The starting design is a nanobody that sits against a largely helical surface of an ArsR/SmtB family metalloregulator, a transcription factor from Saprospirales.

Target sequence: MAYTTDSLQFLERATETLRAAAHPIRLSIIGLLAEEGPRTVKHIHESLDIQQPVASHHLRIMKDKGIVDVERDGQNSRYGLRDKRFAGLLEIMRELI

Starting nanobody: QVQLQESGGGLVQPGGSLRLSCAASGRTFSRDSMSWFRQAPGKEREFVAVASPGGRSPFYADSVQGRFTVSRDDAKNTVYLQMNSLKPEDTAVYYCAIFEDDSDYDDIAYWGQGTQVTVSS

The two are predicted to dock like this:
Amino acid sequence: MAYTTDSLQFLERATETLRAAAHPIRLSIIGLLAEEGPRTVKHIHESLDIQQPVASHHLRIMKDKGIVDVERDGQNSRYGLRDKRFAGLLEIMRELI
Amino acid sequence: QVQLQESGGGLVQPGGSLRLSCAASGRTFSRDSMSWFRQAPGKEREFVAVASPGGRSPFYADSVQGRFTVSRDDAKNTVYLQMNSLKPEDTAVYYCAIFEDDSDYDDIAYWGQGTQVTVSS
């Protein structure tokens, strides 16, 4: 990579994070959370009209790679973007395609 | 300690049938959704079917609709997947998963070890 100075370690981590976002359902969740803020799995799967196990599965993939985090609110757990700049993935793609 | 054990996988010719079972132990899951996922080599694990509690209608991925039937036996704490009209594209490791209904679905999911299904002539 003649013009990059980033370490291979960083590029490998970035690749894994991008793979964790690379699915229509996961991008839809990112967009939902960017617009609405933290939400429960129940809200997410109902809003996207997908089954709860499907939503839970995709949320786990994104949590494991640091795209979403869990916020405890008493008895409820809410998923939110770990950083609001993850919504930028969608904005960049809208500009390019 | 919660454990899920799949069984019933094997080698079958295209057009054939298999029935998978997943026995749960450690606690009762009669109020939780019981699901099947699968993972083919080089692909992400994908949803196959869910058996909802309380006799509610099951739900299927489009790729298996009409060929697979999910069912549950709450007295045995077991979920089944009847797979008919199998295609080579169905070749995968099949996993059962249980997501707790009385939680906010935060990281509380139980997964089995998987059972191999191979559809080949």
């Amino acid at each position: 990579m003649a013009y990059t100075t980033d370490s291979l370690q960083f590029l490998e981590r970035a690749t894994e994070t991008l793979r964790a976002a690379a699915h229509p359902i996961r991008l839809s969740i990112i967009g939902l959370l960017a617009e609405e803020g933290p939400r429960t799995v129940k809200h997410i799967h109902e809003s996207l009209d997908i089954q709860q196990p499907v939503a839970s599965h995709h949320l786990r993939i994104m949590k494991d790679k640091g795209i979403v985090d869990v916020e405890r609110d008493g008895q409820n757990s809410r998923y939110g973007l770990r950083d609001k700049r993850f919504a930028g993935l969608l904005e960049i793609m809208r500009e390019l395609i | 300690q919660v454990q899920l054990q799949e069984s019933g996988g094997g080698l079958v010719q295209p057009g054939g049938s298999l029935r998978l079972s997943c026995a749960a132990s450690g606690r009762t899951f009669s109020r939780d959704s019981m699901s099947w996922f699968r993972q083919a080599p080089g692909k992400e694990r994908e949803f196959v079917a869910v058996a909802s509690p309380g006799g509610r209608s099951p739900f299927y991925a489009d790729s298996v609709q009409g060929r697979f039937t999910v069912s549950r036996d709450d007295a045995k704490n077991t979920v089944y997947l009847q797979m008919n009209s199998l295609k080579p594209e169905d070749t995968a490791v099949y996993y059962c998963a249980i997501f707790e209904d009385d939680s906010d679905y935060d990281d509380i999911a139980y997964w089995g070890q998987g059972t191999q299904v191979t559809v080949s002539s």

All structures and effects on binding described here are computed predictions, not laboratory measurements. Numbering is sequential along each chain rather than by an antibody scheme, and residues belong to the nanobody unless assigned to the target.

S35, F37, V50 and F99 gather around target P53, while F47 rests on target V54 and F59 on target Q51. In the framework, E44 forms a salt bridge with target R26, and R45 makes a backbone hydrogen bond to target H57. From CDR3, Y105 lies against target V41 and D106 pairs with target K63.

## Candidate 1: F99N/D101E

Both mutations lie in CDR3, where F99 covers target P53 and S56 and D101 grazes target Q52. Predicted affinity is higher, and this becomes the current lead. N99 stays against target P53 and hydrogen-bonds to target S56, while E101 remains peripheral. The new bond may explain the gain, although neither mutation is tested alone.

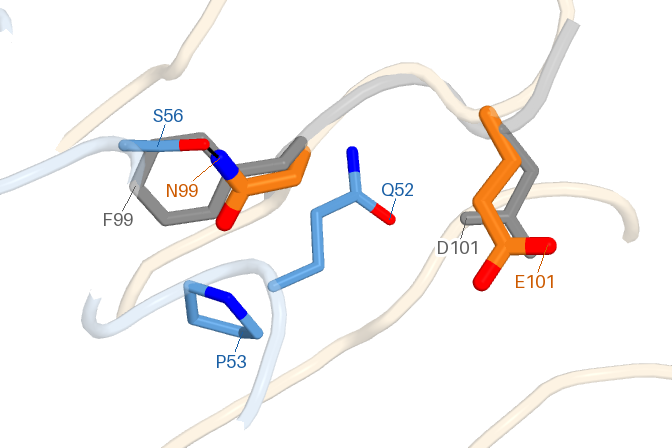
F99N/D101E beside target Q52, P53 and S56, with old side chains gray, new ones orange and target residues blue. The close-ups each come from a single predicted structure, whose polar contacts are dashed; the description keeps to bonds found in a majority of the models.

## Candidate 2: N99V/Y105E/D106T/D107S

In the current lead, N99 and D107 both hydrogen-bond to target S56, and D107 also meets target V41 and Y79. Y105 makes a backbone hydrogen bond to target S77, which D106 skims. Computed binding goes down sharply, and no reliable pose emerges. Changing both partners of target S56 is one possible cause.

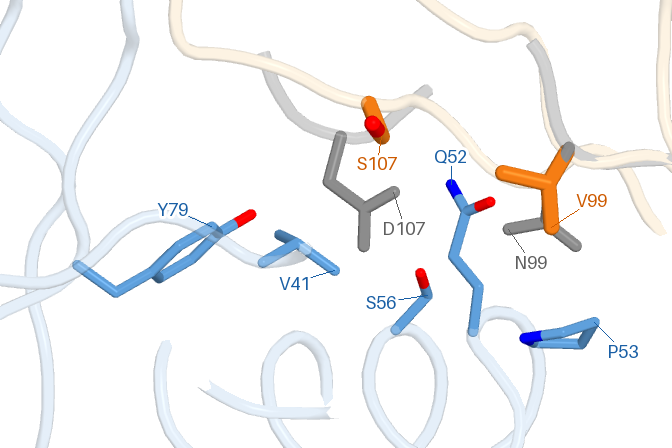
D107S and N99V, laid onto the earlier pose, with target V41, S56 and Y79.

## Candidate 3: N99I/Y105I

Isoleucines replace the residues bonded to target S56 and S77. This candidate is expected to be a much weaker binder, and its placement is uncertain. Isoleucine cannot reproduce the side-chain hydrogen bond of N99, but either mutation could be responsible.

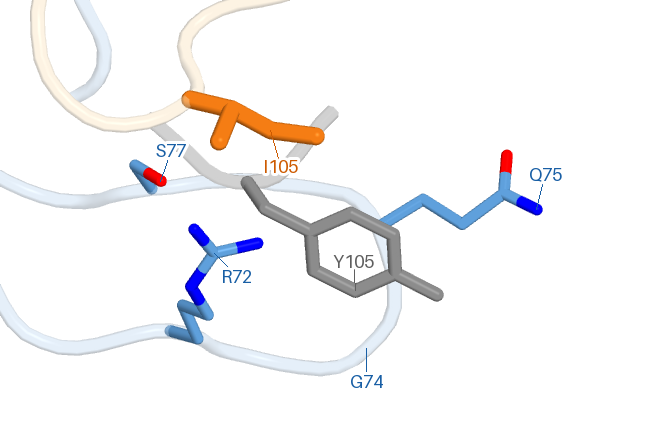
Y105I near target R72, G74, Q75 and S77.

## Candidate 4: V50T/F59S

These CDR2 residues both lean on target Q51, and V50 also reaches target P53. Predicted binding is far weaker, with no dependable model of the complex. The polar replacements probably offer too little packing surface.

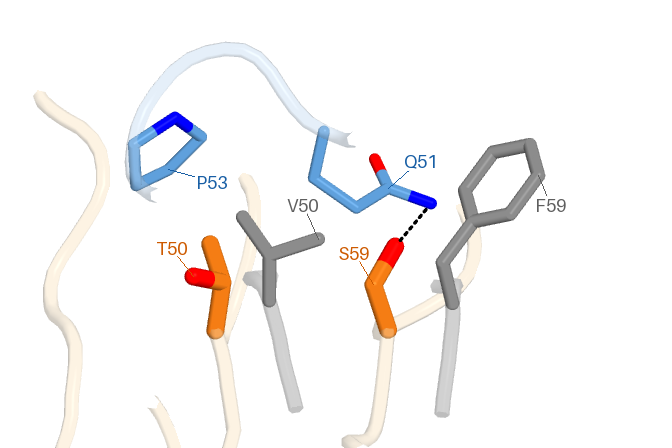
V50T/F59S beside target Q51 and P53.

## Candidate 5: V50Q/F59Q/Y105Q/D107L

The CDR2 pair on target Q51 changes along with the CDR3 residues bonded to target S77 and S56. Together, the mutations are expected to hurt. Q50, Q59 and F47 now meet target P53, while S35 and N99 leave it, and Y60 gains a backbone hydrogen bond to target Q51. Q105 only brushes target S77, and L107 lies on target S56 and Y79 without hydrogen bonding. The lost CDR3 bonds may outweigh the gains.

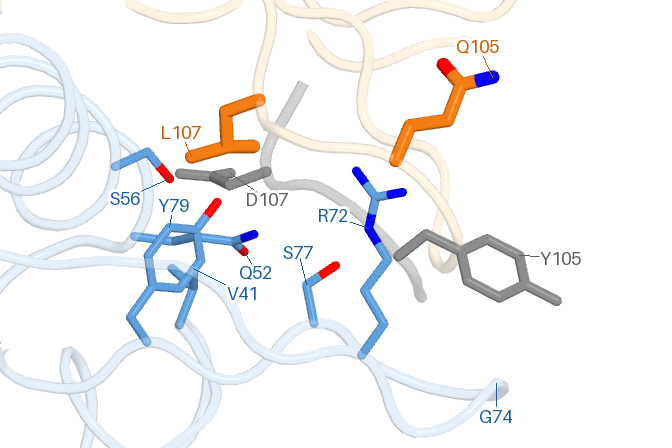
D107L and Y105Q with target V41, S56, S77 and Y79.

## Candidate 6: S33A/E100G

S33 in CDR1 and E100 in CDR3 each make marginal contact with target Q52. Predicted affinity is much lower, and the nanobody cannot be placed with confidence. Such light contacts do not explain the loss, though glycine may loosen CDR3.

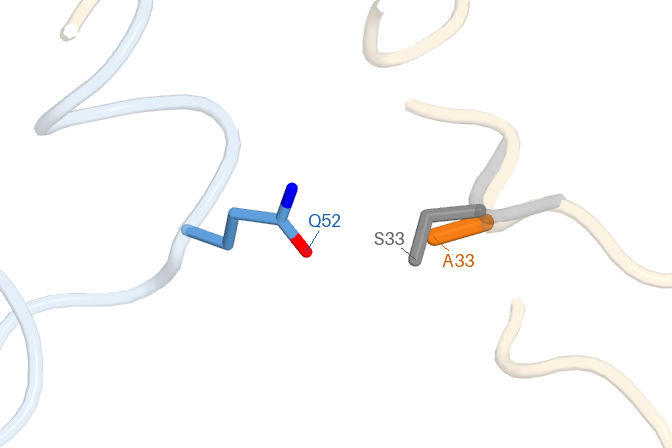
S33A, laid onto the earlier pose, beside target Q52.

## Candidate 7: D104S/D107H

D104 pairs backbone to backbone with target S77, and D107 engages target V41, S56 and Y79. Computed binding goes down, leaving the pose unresolved. Removing two negative charges may be unfavorable on a surface bearing several lysines and arginines.

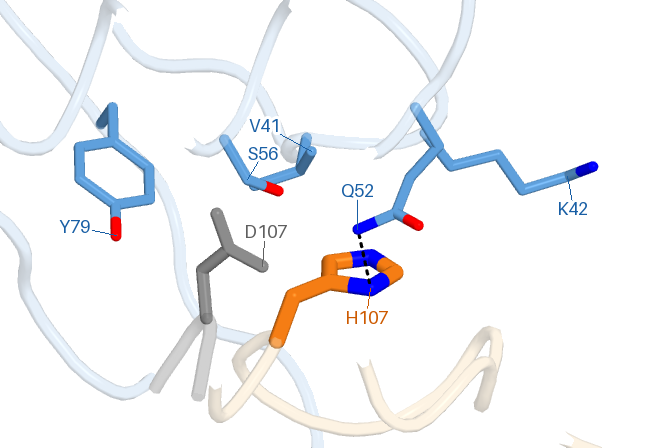
D107H among target V41, K42, S56 and Y79.

## Candidate 8: Y105F

This mutation removes only the hydroxyl of Y105, which has a backbone hydrogen bond to target S77. The result is expected to be a far weaker binder, and no trustworthy pose is found. Phenylalanine has the same backbone, so that bond does not readily account for the effect.

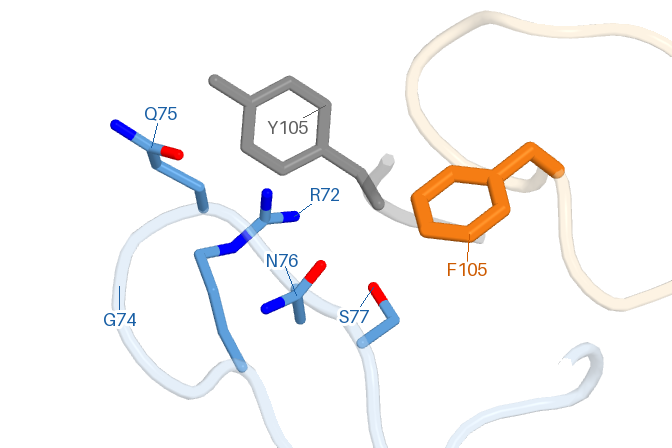
Y105F, laid onto the earlier pose, near target R72, Q75 and S77.

## Candidate 9: S35T/Y105V

S35 in CDR1 sits against target P53, while Y105 bonds to target S77. Predicted binding is much weaker, without a settled pose. Both replacements branch near the backbone, which might crowd target P53 or bend CDR3.

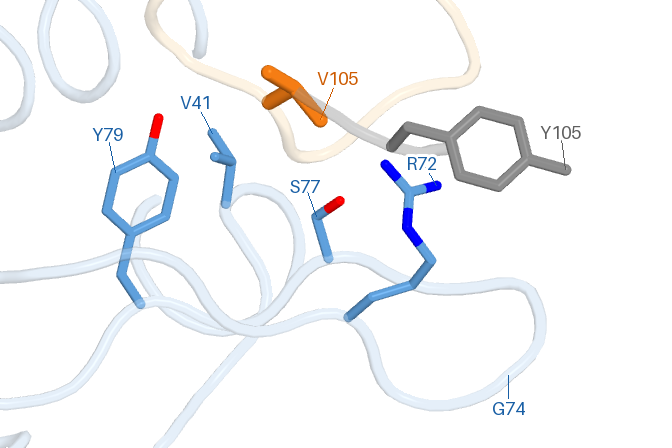
Y105V, laid onto the earlier pose, with target V41, R72, S77 and Y79.

## Candidate 10: E101L/Y105H

E101 lies at the edge of target Q52, and Y105 holds its backbone bond to target S77. Predicted affinity is lower. L101 settles against target Q52, but H105 only grazes target Q75 and S77, and N99 loses target P53. The added packing apparently fails to offset those losses.

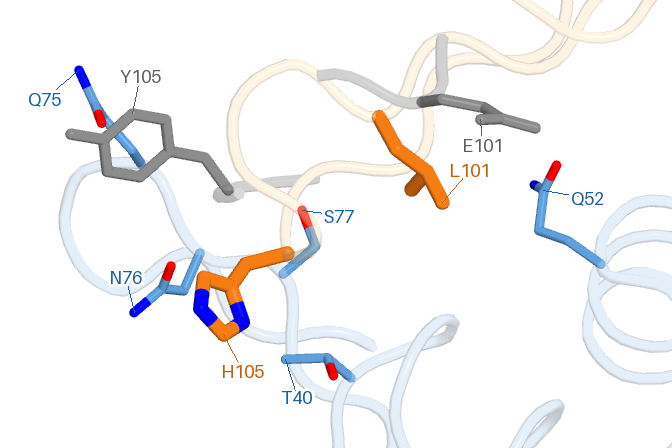
Y105H and E101L near target Q52, Q75 and S77, with the old binder laid onto the new pose.

## Candidate 11: D106L

D106 has only a glancing contact with target S77. Leucine here is expected to help, and the mutation joins the current lead. L106 makes light contact with target R72 and S77, too little to explain the gain. It may simply cost less to shield leucine from water than aspartate.

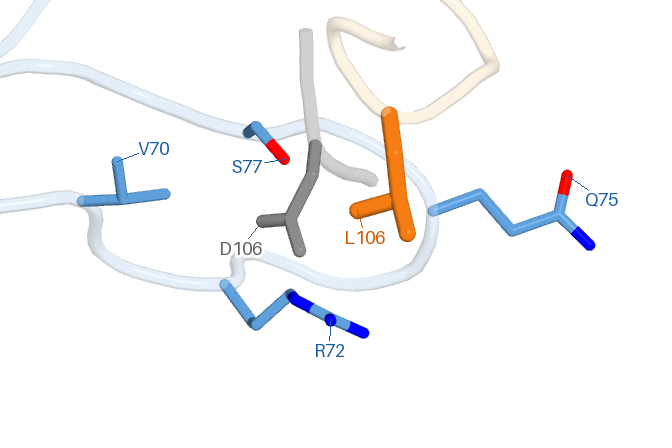
D106L near target V70, R72, Q75 and S77.

## Candidate 12: F59Y/D104P

F59 rests on target Q51, and D104 now skims target Q75 and N76. Computed binding goes down steeply, and the arrangement of the complex is uncertain. Proline may restrict the shape of CDR3, although the added hydroxyl at 59 could also matter.

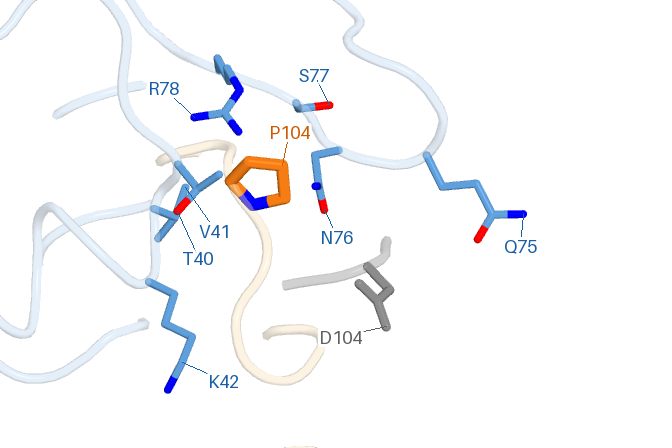
D104P, laid onto the earlier pose, near target T40, K42, Q75 and N76.

## Candidate 13: F59I

The aromatic ring against target Q51 gives way to a smaller, branched side chain. This is expected to hurt greatly, and no convincing pose results. The current lead may depend on the ring's broad surface to hold its orientation.

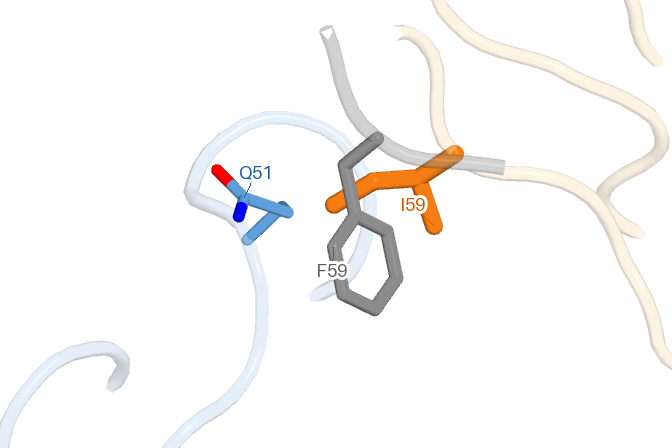
F59I beside target Q51.

## Candidate 14: S33H/N99F/S103N/Y105N

S33 grazes target P53, N99 engages target P53 and S56, S103 lies on target K42, and Y105 brushes target Q75 to S77. Predicted binding is stronger, and all four mutations are carried forward.

The pose shifts. H33 covers target Q52 and P53 and hydrogen-bonds to the former, while the restored F99 lies on target P53 and S56. N103 and N105 make only faint contacts. D107 leaves target V41, S56 and Y79, but D102 gains a salt bridge to target K42 and a backbone hydrogen bond to target Q52, and D104 meets target T40. The benefit probably comes from this wider rearrangement and cannot be assigned to one mutation.

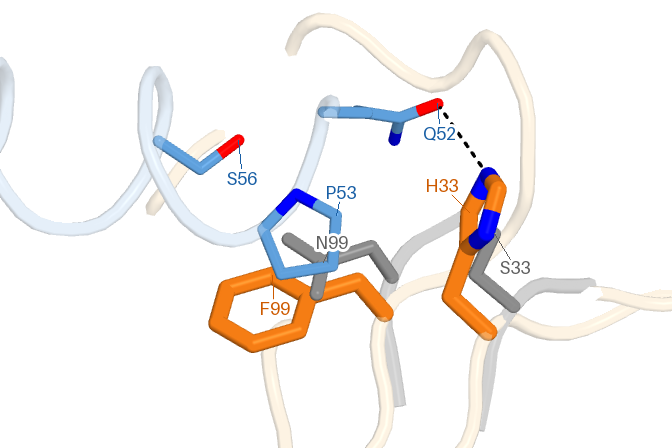
N99F and S33H with target Q52, P53 and S56.

## Candidate 15: F59M

In the shifted pose, F59 still leans on target Q51. With methionine, predicted affinity is lower. M59 keeps the same partner, so the contacts offer no clear reason, though its flexible chain may be costlier to hold still.

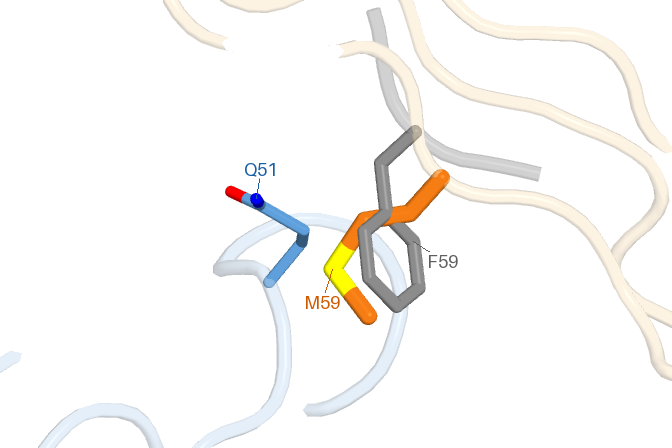
F59M beside target Q51.

## Candidate 16: L106F

L106 now nestles among target S56, L59, R60 and Y79, with a backbone hydrogen bond to the last. The phenylalanine variant is expected to be a weaker binder. F106 keeps these neighbors and adds target K63, but the hydrogen bond disappears. The larger ring may push the backbone out of reach.

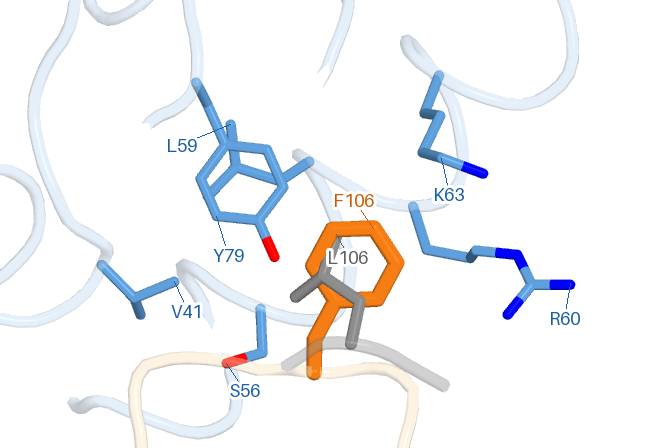
L106F among target S56, L59, R60, K63 and Y79.

## Candidate 17: F59I/I108T

F59 contacts target Q51, whereas I108 in CDR3 has no consistent partner on the target. Computed binding goes up, making this the current lead. I59 stays on target Q51 and T108 remains unengaged, so the contacts leave the gain unexplained. Because F59I alone fares badly in candidate 13, its effect seems to depend on the shifted pose, on I108T, or on both.

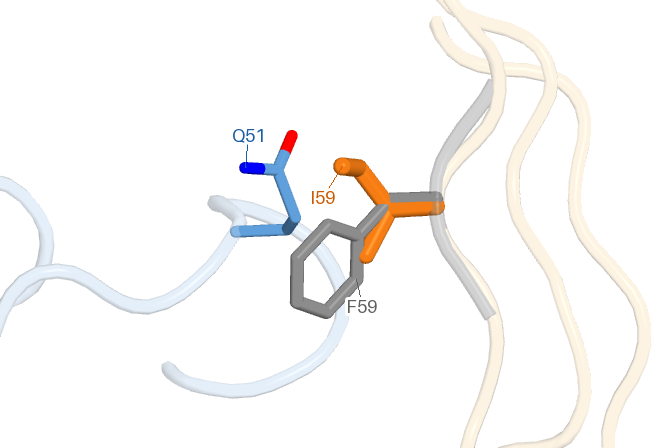
F59I next to target Q51.

## Candidate 18: F99Y/E101T

F99 lies across target P53 and S56, and E101 just reaches target Q52. Predicted binding is far weaker, although both replacements keep the same partners. An awkwardly buried tyrosine hydroxyl or the lost negative charge could be responsible, but the contacts do not show which.

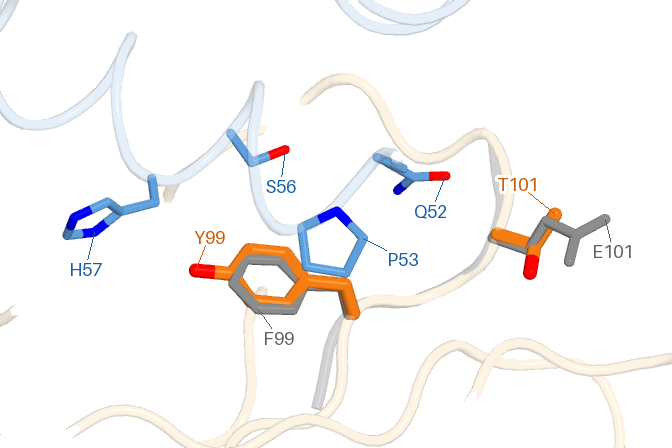
F99Y/E101T with target Q52, P53, S56 and H57.

## The final design and the target's preferences

Candidate 17 is the best design overall, with much higher predicted affinity than the start and a confidently modelled interface. It carries S33H/F59I/D101E/S103N/Y105N/D106L/I108T, with position 99 back at phenylalanine.

Final sequence: QVQLQESGGGLVQPGGSLRLSCAASGRTFSRDHMSWFRQAPGKEREFVAVASPGGRSPIYADSVQGRFTVSRDDAKNTVYLQMNSLKPEDTAVYYCAIFEEDNDNLDTAYWGQGTQVTVSS

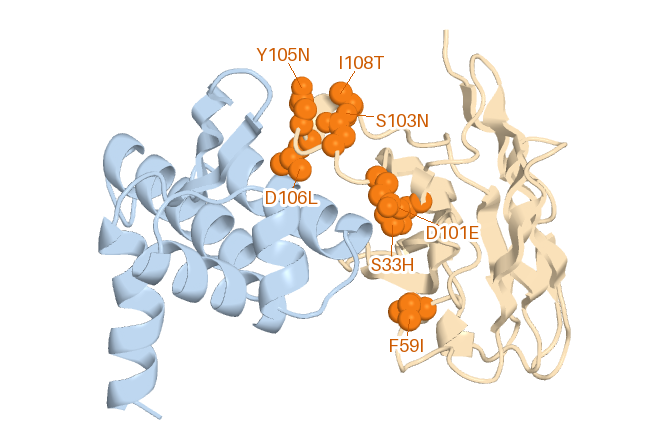
The final complex, with the target pale blue, the nanobody pale orange and side chains that differ from the start as orange spheres.

The predictions favor aromatic side chains around target P53 and V54, supplied by H33, F37, F47 and F99, with H33 also hydrogen-bonding to target Q52. Alongside them, hydrophobic V50 and I59 cover target Q51, while E44 and R45 retain their links to target R26 and H57.

In CDR3, they favor acidic and polar residues around one medium-sized hydrophobic anchor. D102 pairs with target K42, D107 pairs with target R60 and R72, D104 hydrogen-bonds to the backbone of target V41 and K42, and N105 bonds to target R72. L106 is the anchor, fitting against target S56, L59, R60 and Y79 while preserving its backbone hydrogen bond.

In this pose, the predictions argue against phenylalanine at 106, methionine at 59 and F99Y/E101T. Earlier candidates also discourage making both 50 and 59 polar, removing the aspartates at 104 and 107, and placing glycine at 100 or proline at 104, although each is tested only in combination. Preferences at 59, 99 and 105 appear to depend on the surrounding mutations, so they need reassessing whenever the pose moves.